Mutations in a minibinder against HpaR

The target is HpaR, the homoprotocatechuate degradation operon regulator from Pseudomonadota.

Target sequence: MKPPDRRPASGTPGGAPSAAPDGHVALRDFSRSLPMLLLRSHQAVMAEFRPILREHGITEQQWRVLRALTTSPALRISRLGALTLISGPSLTRILKTLEERGLVDRHAEPEDQRAARISITAAGRRLIDTVAPFSEARYRSIARRVGERDLARLYRLLETLPEQMRRPRRQGTEES

Starting binder sequence: NDEDDEKFMRRLKRLVREYAPGKQFDKLLRELRKMLRETKDPEQREELEFFIEYFEKKKEKYKKEKKQ

Modelled complex:
């Protein structure tokens, strides 16, 4: 028996999901799927910040780490990873680089070396103080380009989405 | 023009780098206000006004922290 016959479909219809020509379940438009919309939006926003960060010799991920370290005197590496959404291997490499630049300190726990803690140095805080006003100016520019009302609505929706996805689905126990 | 914008941004970055890390907010604000008086371009004036407001707020926060 031959595998299912896959013919290329001509043109994508404008905006609406449609049934596949061969009867398979329809997929929504790839470029308008929620994951792709979020990814494209993130990239568009980050394009505003990358030049400023580059001029100050730091990457986006390094900036995220430094900013997270301002929220507490010291953070365990695992907590830092959770806050920044940076994988363990990448975070290890980033922390090594920041430490070599004198922007962070590592503090071993004598009784539990897995619980090493990271803190920002005075030099790291000075770098933040230099970059932050330019970063905040980019937020203002974004607000003007998007519009204050629309941006406020977007923030609300984006804050709500992760919370809703974390909630268990309510189950109808009597329906089975 | 692009050259004028580059010169404007270099001066602004130099002032922030020189005074902000040491929390020399009064000196920084004095220099930013001087720069504002010398700046005619409306967009550059708006940028300076944003930075002045930003550092005025930082100064007030710093004063509250020292009072505690």
């Amino acid at each position: 028996m031959k595998p299912p016959d896959r013919r290329p479909a001509s043109g994508t219809p404008g905006g609406a999901p449609s049934a596949a020509p061969d009867g398979h379940v329809a997929l929504r438009d790839f470029s308008r799927s929620l994951p792709m919309l979020l990814l494209r939006s993130h990239q568009a926003v980050m394009a505003e910040f990358r030049p400023i960060l580059r001029e100050h010799g730091i990457t986006e991920q390094q900036w995220r780490v430094l900013r997270a370290l301002t929220t507490s005197p010291a953070l365990r590496i695992s907590r830092l990873g959770a806050l920044t959404l940076i994988s363990g291997p990448s975070l290890t490499r980033i922390l090594k680089t920041l430490e070599e630049r004198g922007l962070v300190d590592r503090h071993a726990e004598p009784e539990d070396q897995r619980a090493a803690r990271i803190s920002i140095t005075a030099a790291g805080r000075r770098l933040i103080d230099t970059v932050a006003p330019f970063s905040e100016a980019r937020y203002r520019s974004i607000a003007r380009r998007v519009g204050e009302r629309d941006l406020a609505r977007l923030y609300r929706l984006l804050e709500t989405l992760p919370e809703q996805m974390r909630r268990p689905r309510r189950q109808g126990t009597e329906e089975s | 023009n692009d050259e004028d914008d580059e010169k404007f941004m270099r001066r602004l970055k130099r002032l922030v780098r020189e005074y902000a890390p040491g929390k020399q907010f009064d000196k920084l604000l004095r220099e930013l206000r001087k720069m504002l008086r010398e700046t005619k371009d409306p967009e550059q004036r708006e940028e300076l006004e944003f930075f002045i407001e930003y550092f005025e707020k930082k100064k007030e926060k710093y004063k509250k922290e020292k009072k505690q």

All structures and binding effects described here come from computational prediction, and none has been measured.

The first variant combines the binder mutations P21I and Y54T, and it is a poorer predicted binder than the starting design. In the starting design, P21 on binder helix 1 rests against target R126, while Y54 on binder helix 3 lies over target P133 and E136. The variant has no reliably placed complex, so its contacts cannot be read. Threonine may be too short to cover the surface that tyrosine reaches, but the effects of the two mutations cannot be separated here. The starting design remains the running best.

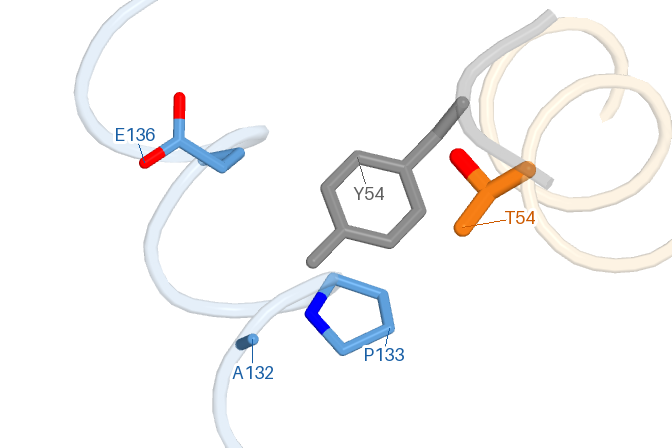
Y54T is shown near target A132, P133 and E136, with the old side chain in gray, the new one in orange and the target residues in blue. These views use one predicted model apiece and draw its polar contacts as dashes; a bond that most other predictions lack is treated as absent in the text.

P21G, on its own, leaves predicted binding about the same. Replacing the proline ring with glycine removes the side chain and reduces the contact with target R126 to a graze. This suggests that packing against R126 contributes little. The mutation is not carried forward.

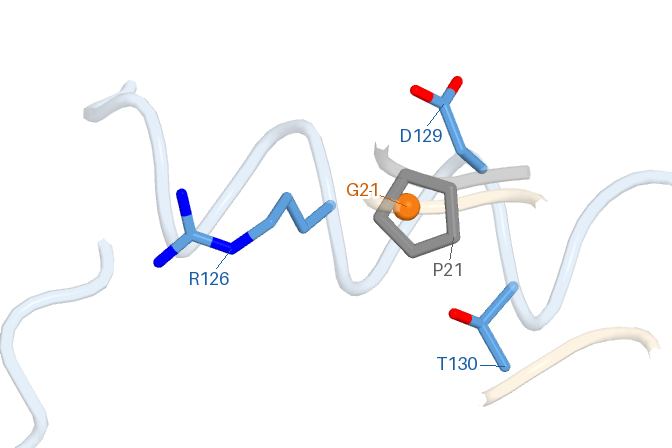
P21G is shown with target R126, D129 and T130.

R17A together with E46D gives a better predicted binder. On binder helix 1, R17 lies against target T130, which the small alanine hardly reaches. On helix 3, E46 forms a salt bridge with target R144, whereas D46 pairs with both R140 and R144. Aspartate keeps the negative charge on a side chain one carbon shorter, which seems to place it well between the target arginines. That is a plausible source of the gain, although R17A may also contribute. Both mutations enter the running best.

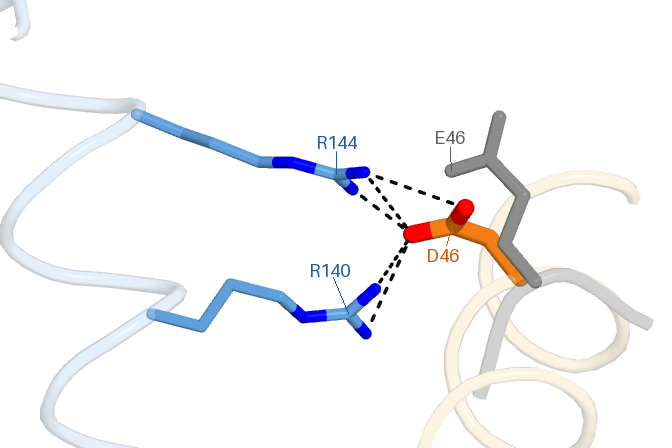
E46D is shown with target R140 and R144.

With P21Q, the design is a comparable predicted binder to the running best. Glutamine is longer and more polar than proline, yet it only brushes target R126. Elsewhere, the salt bridge between binder K13 and target E55 disappears. Neither change has an evident net cost, which again points to a tolerant position 21. Proline stays.

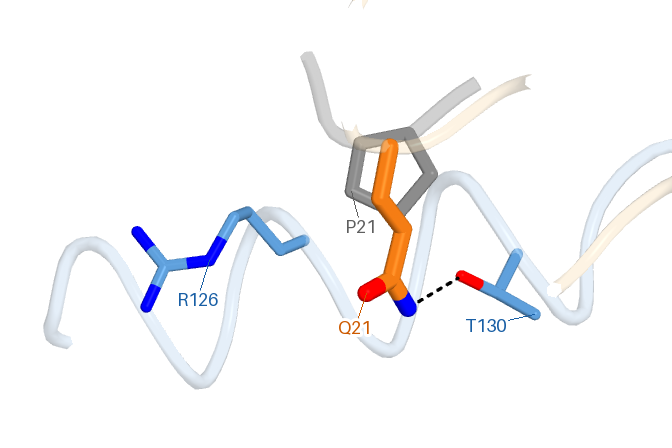
P21Q is shown beside target R126 and T130.

The next variant carries F51W and Y54K and is a far poorer predicted binder. In the running best, binder F51 sits against target P133, F134 and A137, and binder Y54, a helical turn away, covers target A132, P133 and E136. No dependable binding arrangement emerges for the variant. Tryptophan could be too bulky for the space that phenylalanine fills, and lysine replaces a broad ring with a flexible, charged chain over a largely nonpolar patch. Either or both could be responsible, and neither is kept.

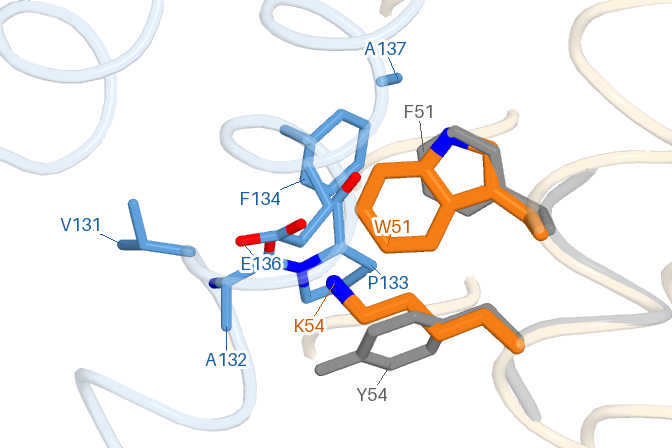
F51W and Y54K are laid onto the earlier design's pose, with target V131, A132, P133, F134, E136 and A137.

L12Y alone makes a much poorer predicted binder. Leucine at this position on binder helix 1 presses against the ring of target F134, and with tyrosine the binder's placement becomes uncertain. A likely reading is that the space beside F134 suits a compact aliphatic group and cannot take a longer, rigid ring with a polar hydroxyl. The running best keeps L12.

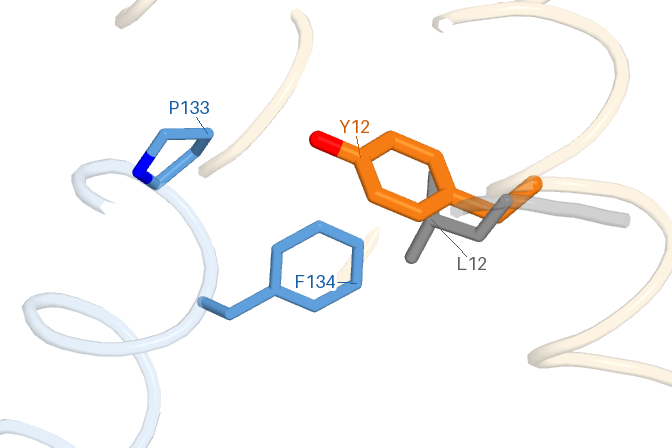
L12Y is shown with target P133 and F134.

V16Y, one turn farther along the same helix, also yields a far poorer predicted binder. Binder V16 nestles against target T130 and F134, while the tyrosine variant gives no trustworthy complex to inspect. Valine is small and branched, well suited to a place where helices approach closely, so the much larger tyrosine probably holds the surfaces apart. V16 is retained.

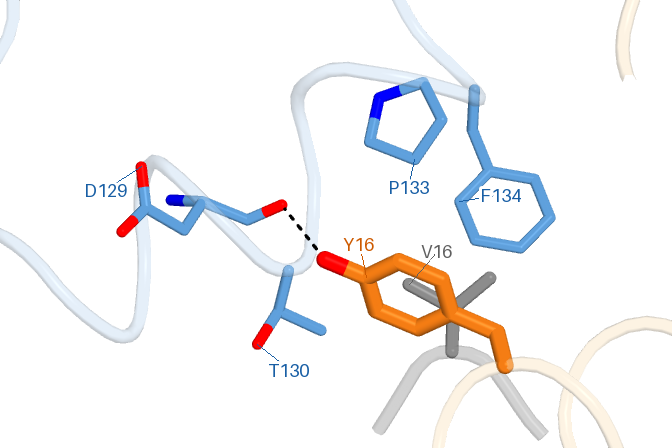
V16Y is shown among target D129, T130, P133 and F134.

Pairing D46K with F51V produces a poorer predicted binder. Before the change, binder D46 forms salt bridges with target R140 and R144, and binder F51 contacts target P133, F134 and A137. The new contacts are unknown because the variant cannot be positioned with confidence. Lysine would bring a positive charge toward the arginines, and valine would fill less of the nonpolar space than phenylalanine. Both are reasonable explanations, but this variant isolates neither. The running best is unchanged.

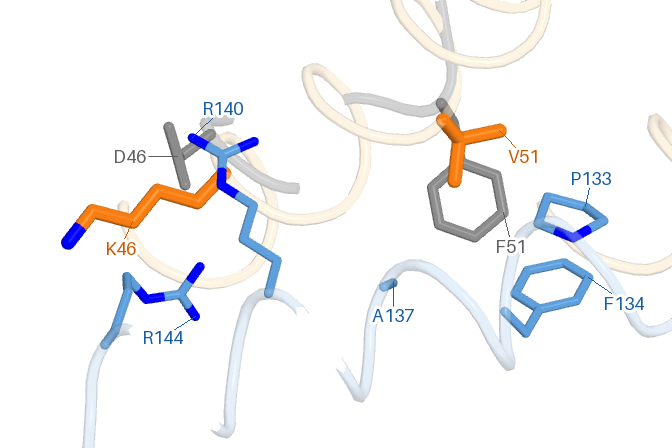
F51V and D46K are shown with target P133, F134, A137, R140 and R144.

M9I with F50E is a much poorer predicted binder. Binder M9, on helix 1, leans on target F134. Binder F50, on helix 3, spreads across target E136, A137 and R140, where a ring can cover the alanine methyl group and the hydrocarbon portions of the charged side chains. The variant has no well-defined bound position. Glutamate might attract R140, but it gives up the ring and could be repelled by E136, while branched isoleucine may lack the reach of methionine. The loss cannot be assigned to either mutation alone, and both are dropped.

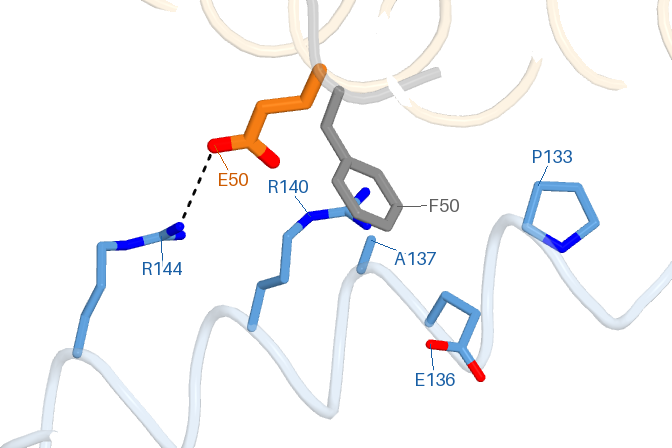
F50E is shown with target P133, E136, A137, R140 and R144.

K13L makes neither a better nor a poorer predicted binder. On binder helix 1, K13 lies against target E55 and F134 and forms a salt bridge with E55. Leucine keeps that packing and extends it to target H56, but it cannot form the salt bridge. Other contacts also go: binder P21 with target R126, binder Y54 with target E136, and a salt bridge that binder K58 makes with target D129 in the running best. The added packing may offset these losses. K13 stays in place.

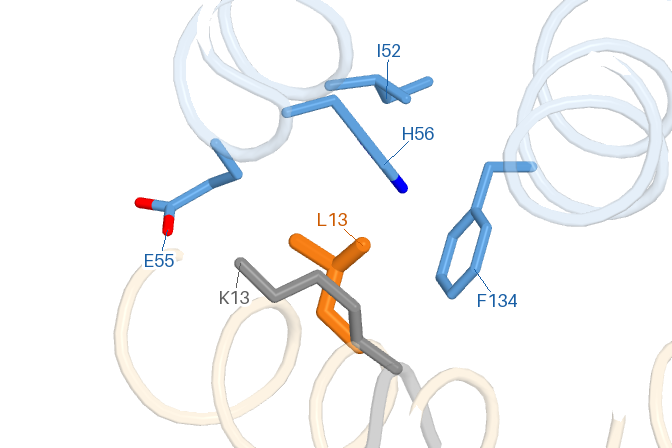
K13L is shown near target I52, E55, H56 and F134.

F55A turns the design into a far poorer predicted binder. Binder F55, on helix 3, rests on target P133, and aromatic faces generally pair well with proline rings. With only a methyl group left at this position, the binder no longer settles into a clear placement. The size of the effect suggests that this ring is central to the interface, through its contact with P133 and perhaps also by supporting neighboring binder side chains. F55 is kept.

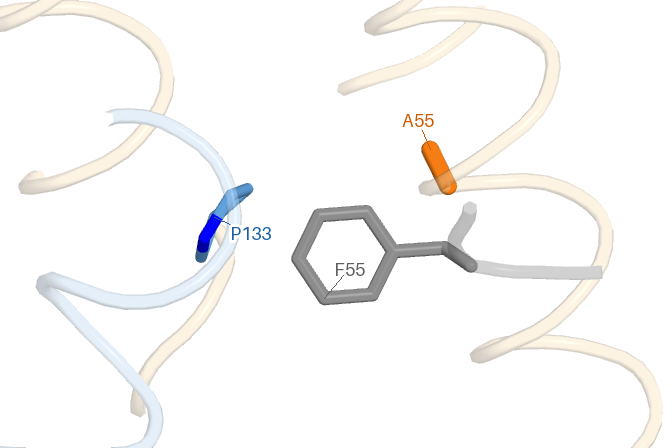
F55A is shown with target P133.

The variant with K13R is a better predicted binder. Arginine preserves the salt bridge with target E55 and the packing against E55 and F134, and it also reaches target H56. Leucine reaches H56 without the charge, and lysine has the charge without the H56 contact, so the gain plausibly comes from having both at once. The salt bridge between binder K58 and target D129 is lost and appears dispensable. R13 joins A17 and D46 in the running best.

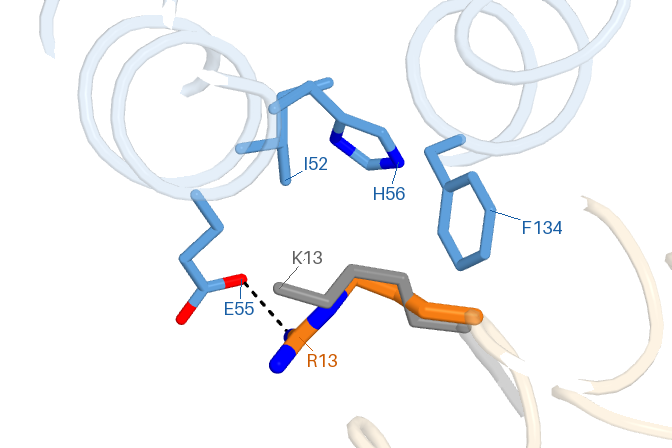
K13R is shown with target I52, E55, H56 and F134.

D46T gives a poorer predicted binder. The salt bridges from binder D46 to target R140 and R144 vanish, and neutral threonine makes only glancing contact with R144. Because this mutation comes alone and changes side-chain size little, it supports the inference that negative charge is what matters beside these arginines. The running best keeps D46.

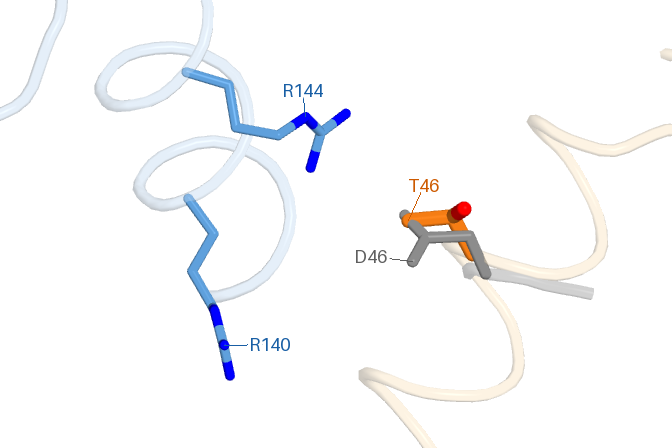
D46T is shown beside target R140 and R144.

Combining L12F and F55W results in a much poorer predicted binder. Binder L12 and F55 meet the adjacent target residues F134 and P133, respectively, and the variant's position on the target is too uncertain to show what replaces those contacts. Both mutations keep a hydrophobic side chain but enlarge it, so crowding is a likely cause. That would agree with L12Y, although the share due to each mutation is unknown. Neither is carried forward.

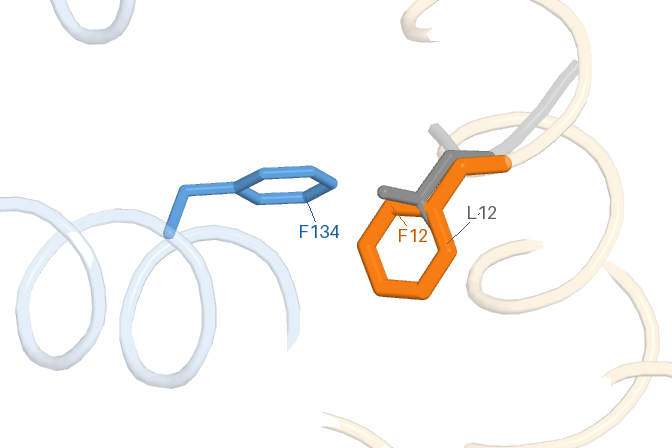
L12F is shown with target F134.

F55V is a far poorer predicted binder as well. Where the binder's phenylalanine lies on target P133, valine makes no consistent contact with the target. Taken with F55A, this suggests that nonpolar character alone is insufficient at position 55, and that the side chain needs the reach, and possibly the flat face, of the ring. F55 remains.

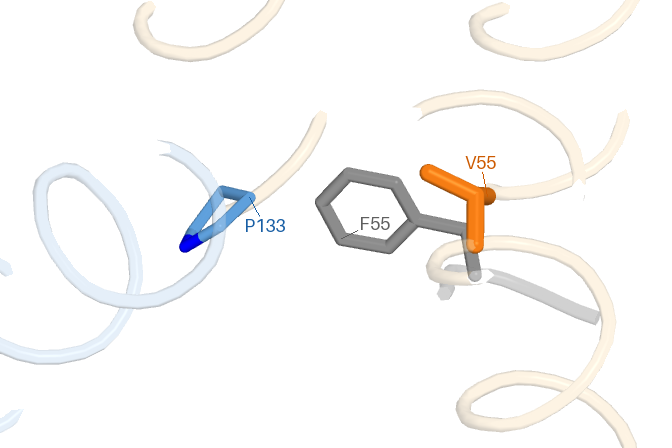
F55V is shown near target P133.

Y54M leaves the design about as good a predicted binder as the running best. Methionine lies against target P133 and E136, just as the binder's tyrosine does. Neither the aromatic ring nor its hydroxyl therefore seems essential, provided a long, largely nonpolar side chain covers the same surface. Threonine and lysine at this position appear only in double mutants, so their individual effects remain open. The running best keeps Y54.

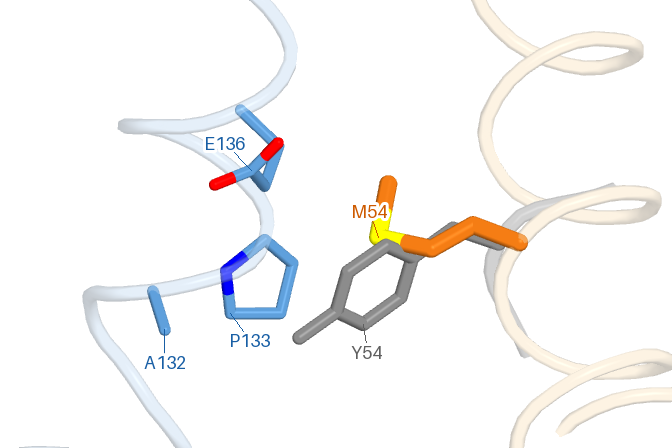
Y54M is shown with target A132, P133 and E136.

E47L, on binder helix 3, makes a better predicted binder. The glutamate forms a salt bridge with target R138, whereas leucine gives this up and only skims target A137 and R140. These contacts do not explain the gain. Leucine favors helices and may be easier than a charged group to shield from water at the edge of a nonpolar patch, but that is conjecture. The mutation is kept.

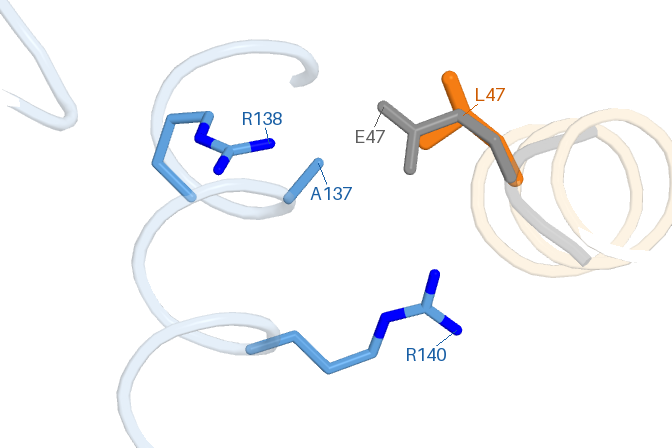
E47L is shown with target A137, R138 and R140.

The best design overall carries K13R, R17A, E46D and E47L. It is a far better predicted binder than the starting design, and its interface is modelled with confidence.

Final binder sequence: NDEDDEKFMRRLRRLVAEYAPGKQFDKLLRELRKMLRETKDPEQRDLLEFFIEYFEKKKEKYKKEKKQ

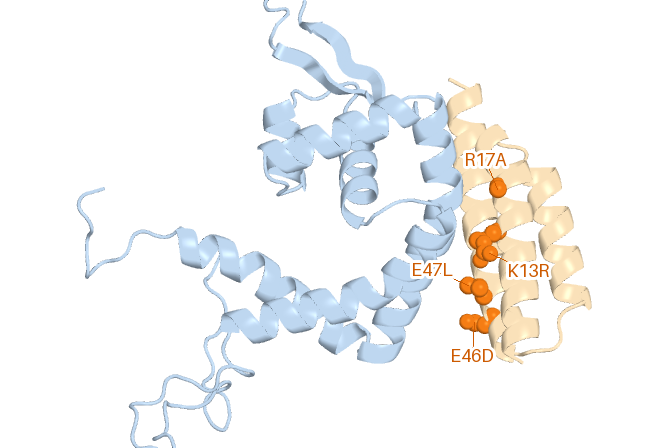
The whole final complex is shown with the target in pale blue, the binder in pale orange and the side chains that differ from the start as orange spheres.

The predictions favor a binder that fits nonpolar side chains closely around target P133 and F134. Binder M9, L12 and V16 meet F134 from helix 1, while F51, Y54 and F55 meet P133 from helix 3, and F50 extends the cover over target E136, A137 and R140. The clearest preferences are for leucine at binder position 12, a small residue such as valine at 16, and phenylalanine at 55. Keeping M9, F50 and F51 is prudent, though that evidence comes only from paired mutations. Position 54 accepts tyrosine or methionine, and position 21 tolerates glycine or glutamine in place of proline.

Around this core, the predictions favor arginine at binder position 13, facing target E55 and H56, and aspartate at 46, facing target R140 and R144. Alanine at 17 is compatible with the interface, and leucine is preferred to glutamate at 47, so not every modelled salt bridge is worth preserving. The changes to avoid are bulky aromatics at binder positions 12 and 16, short side chains at 55, and loss of the negative charge at 46.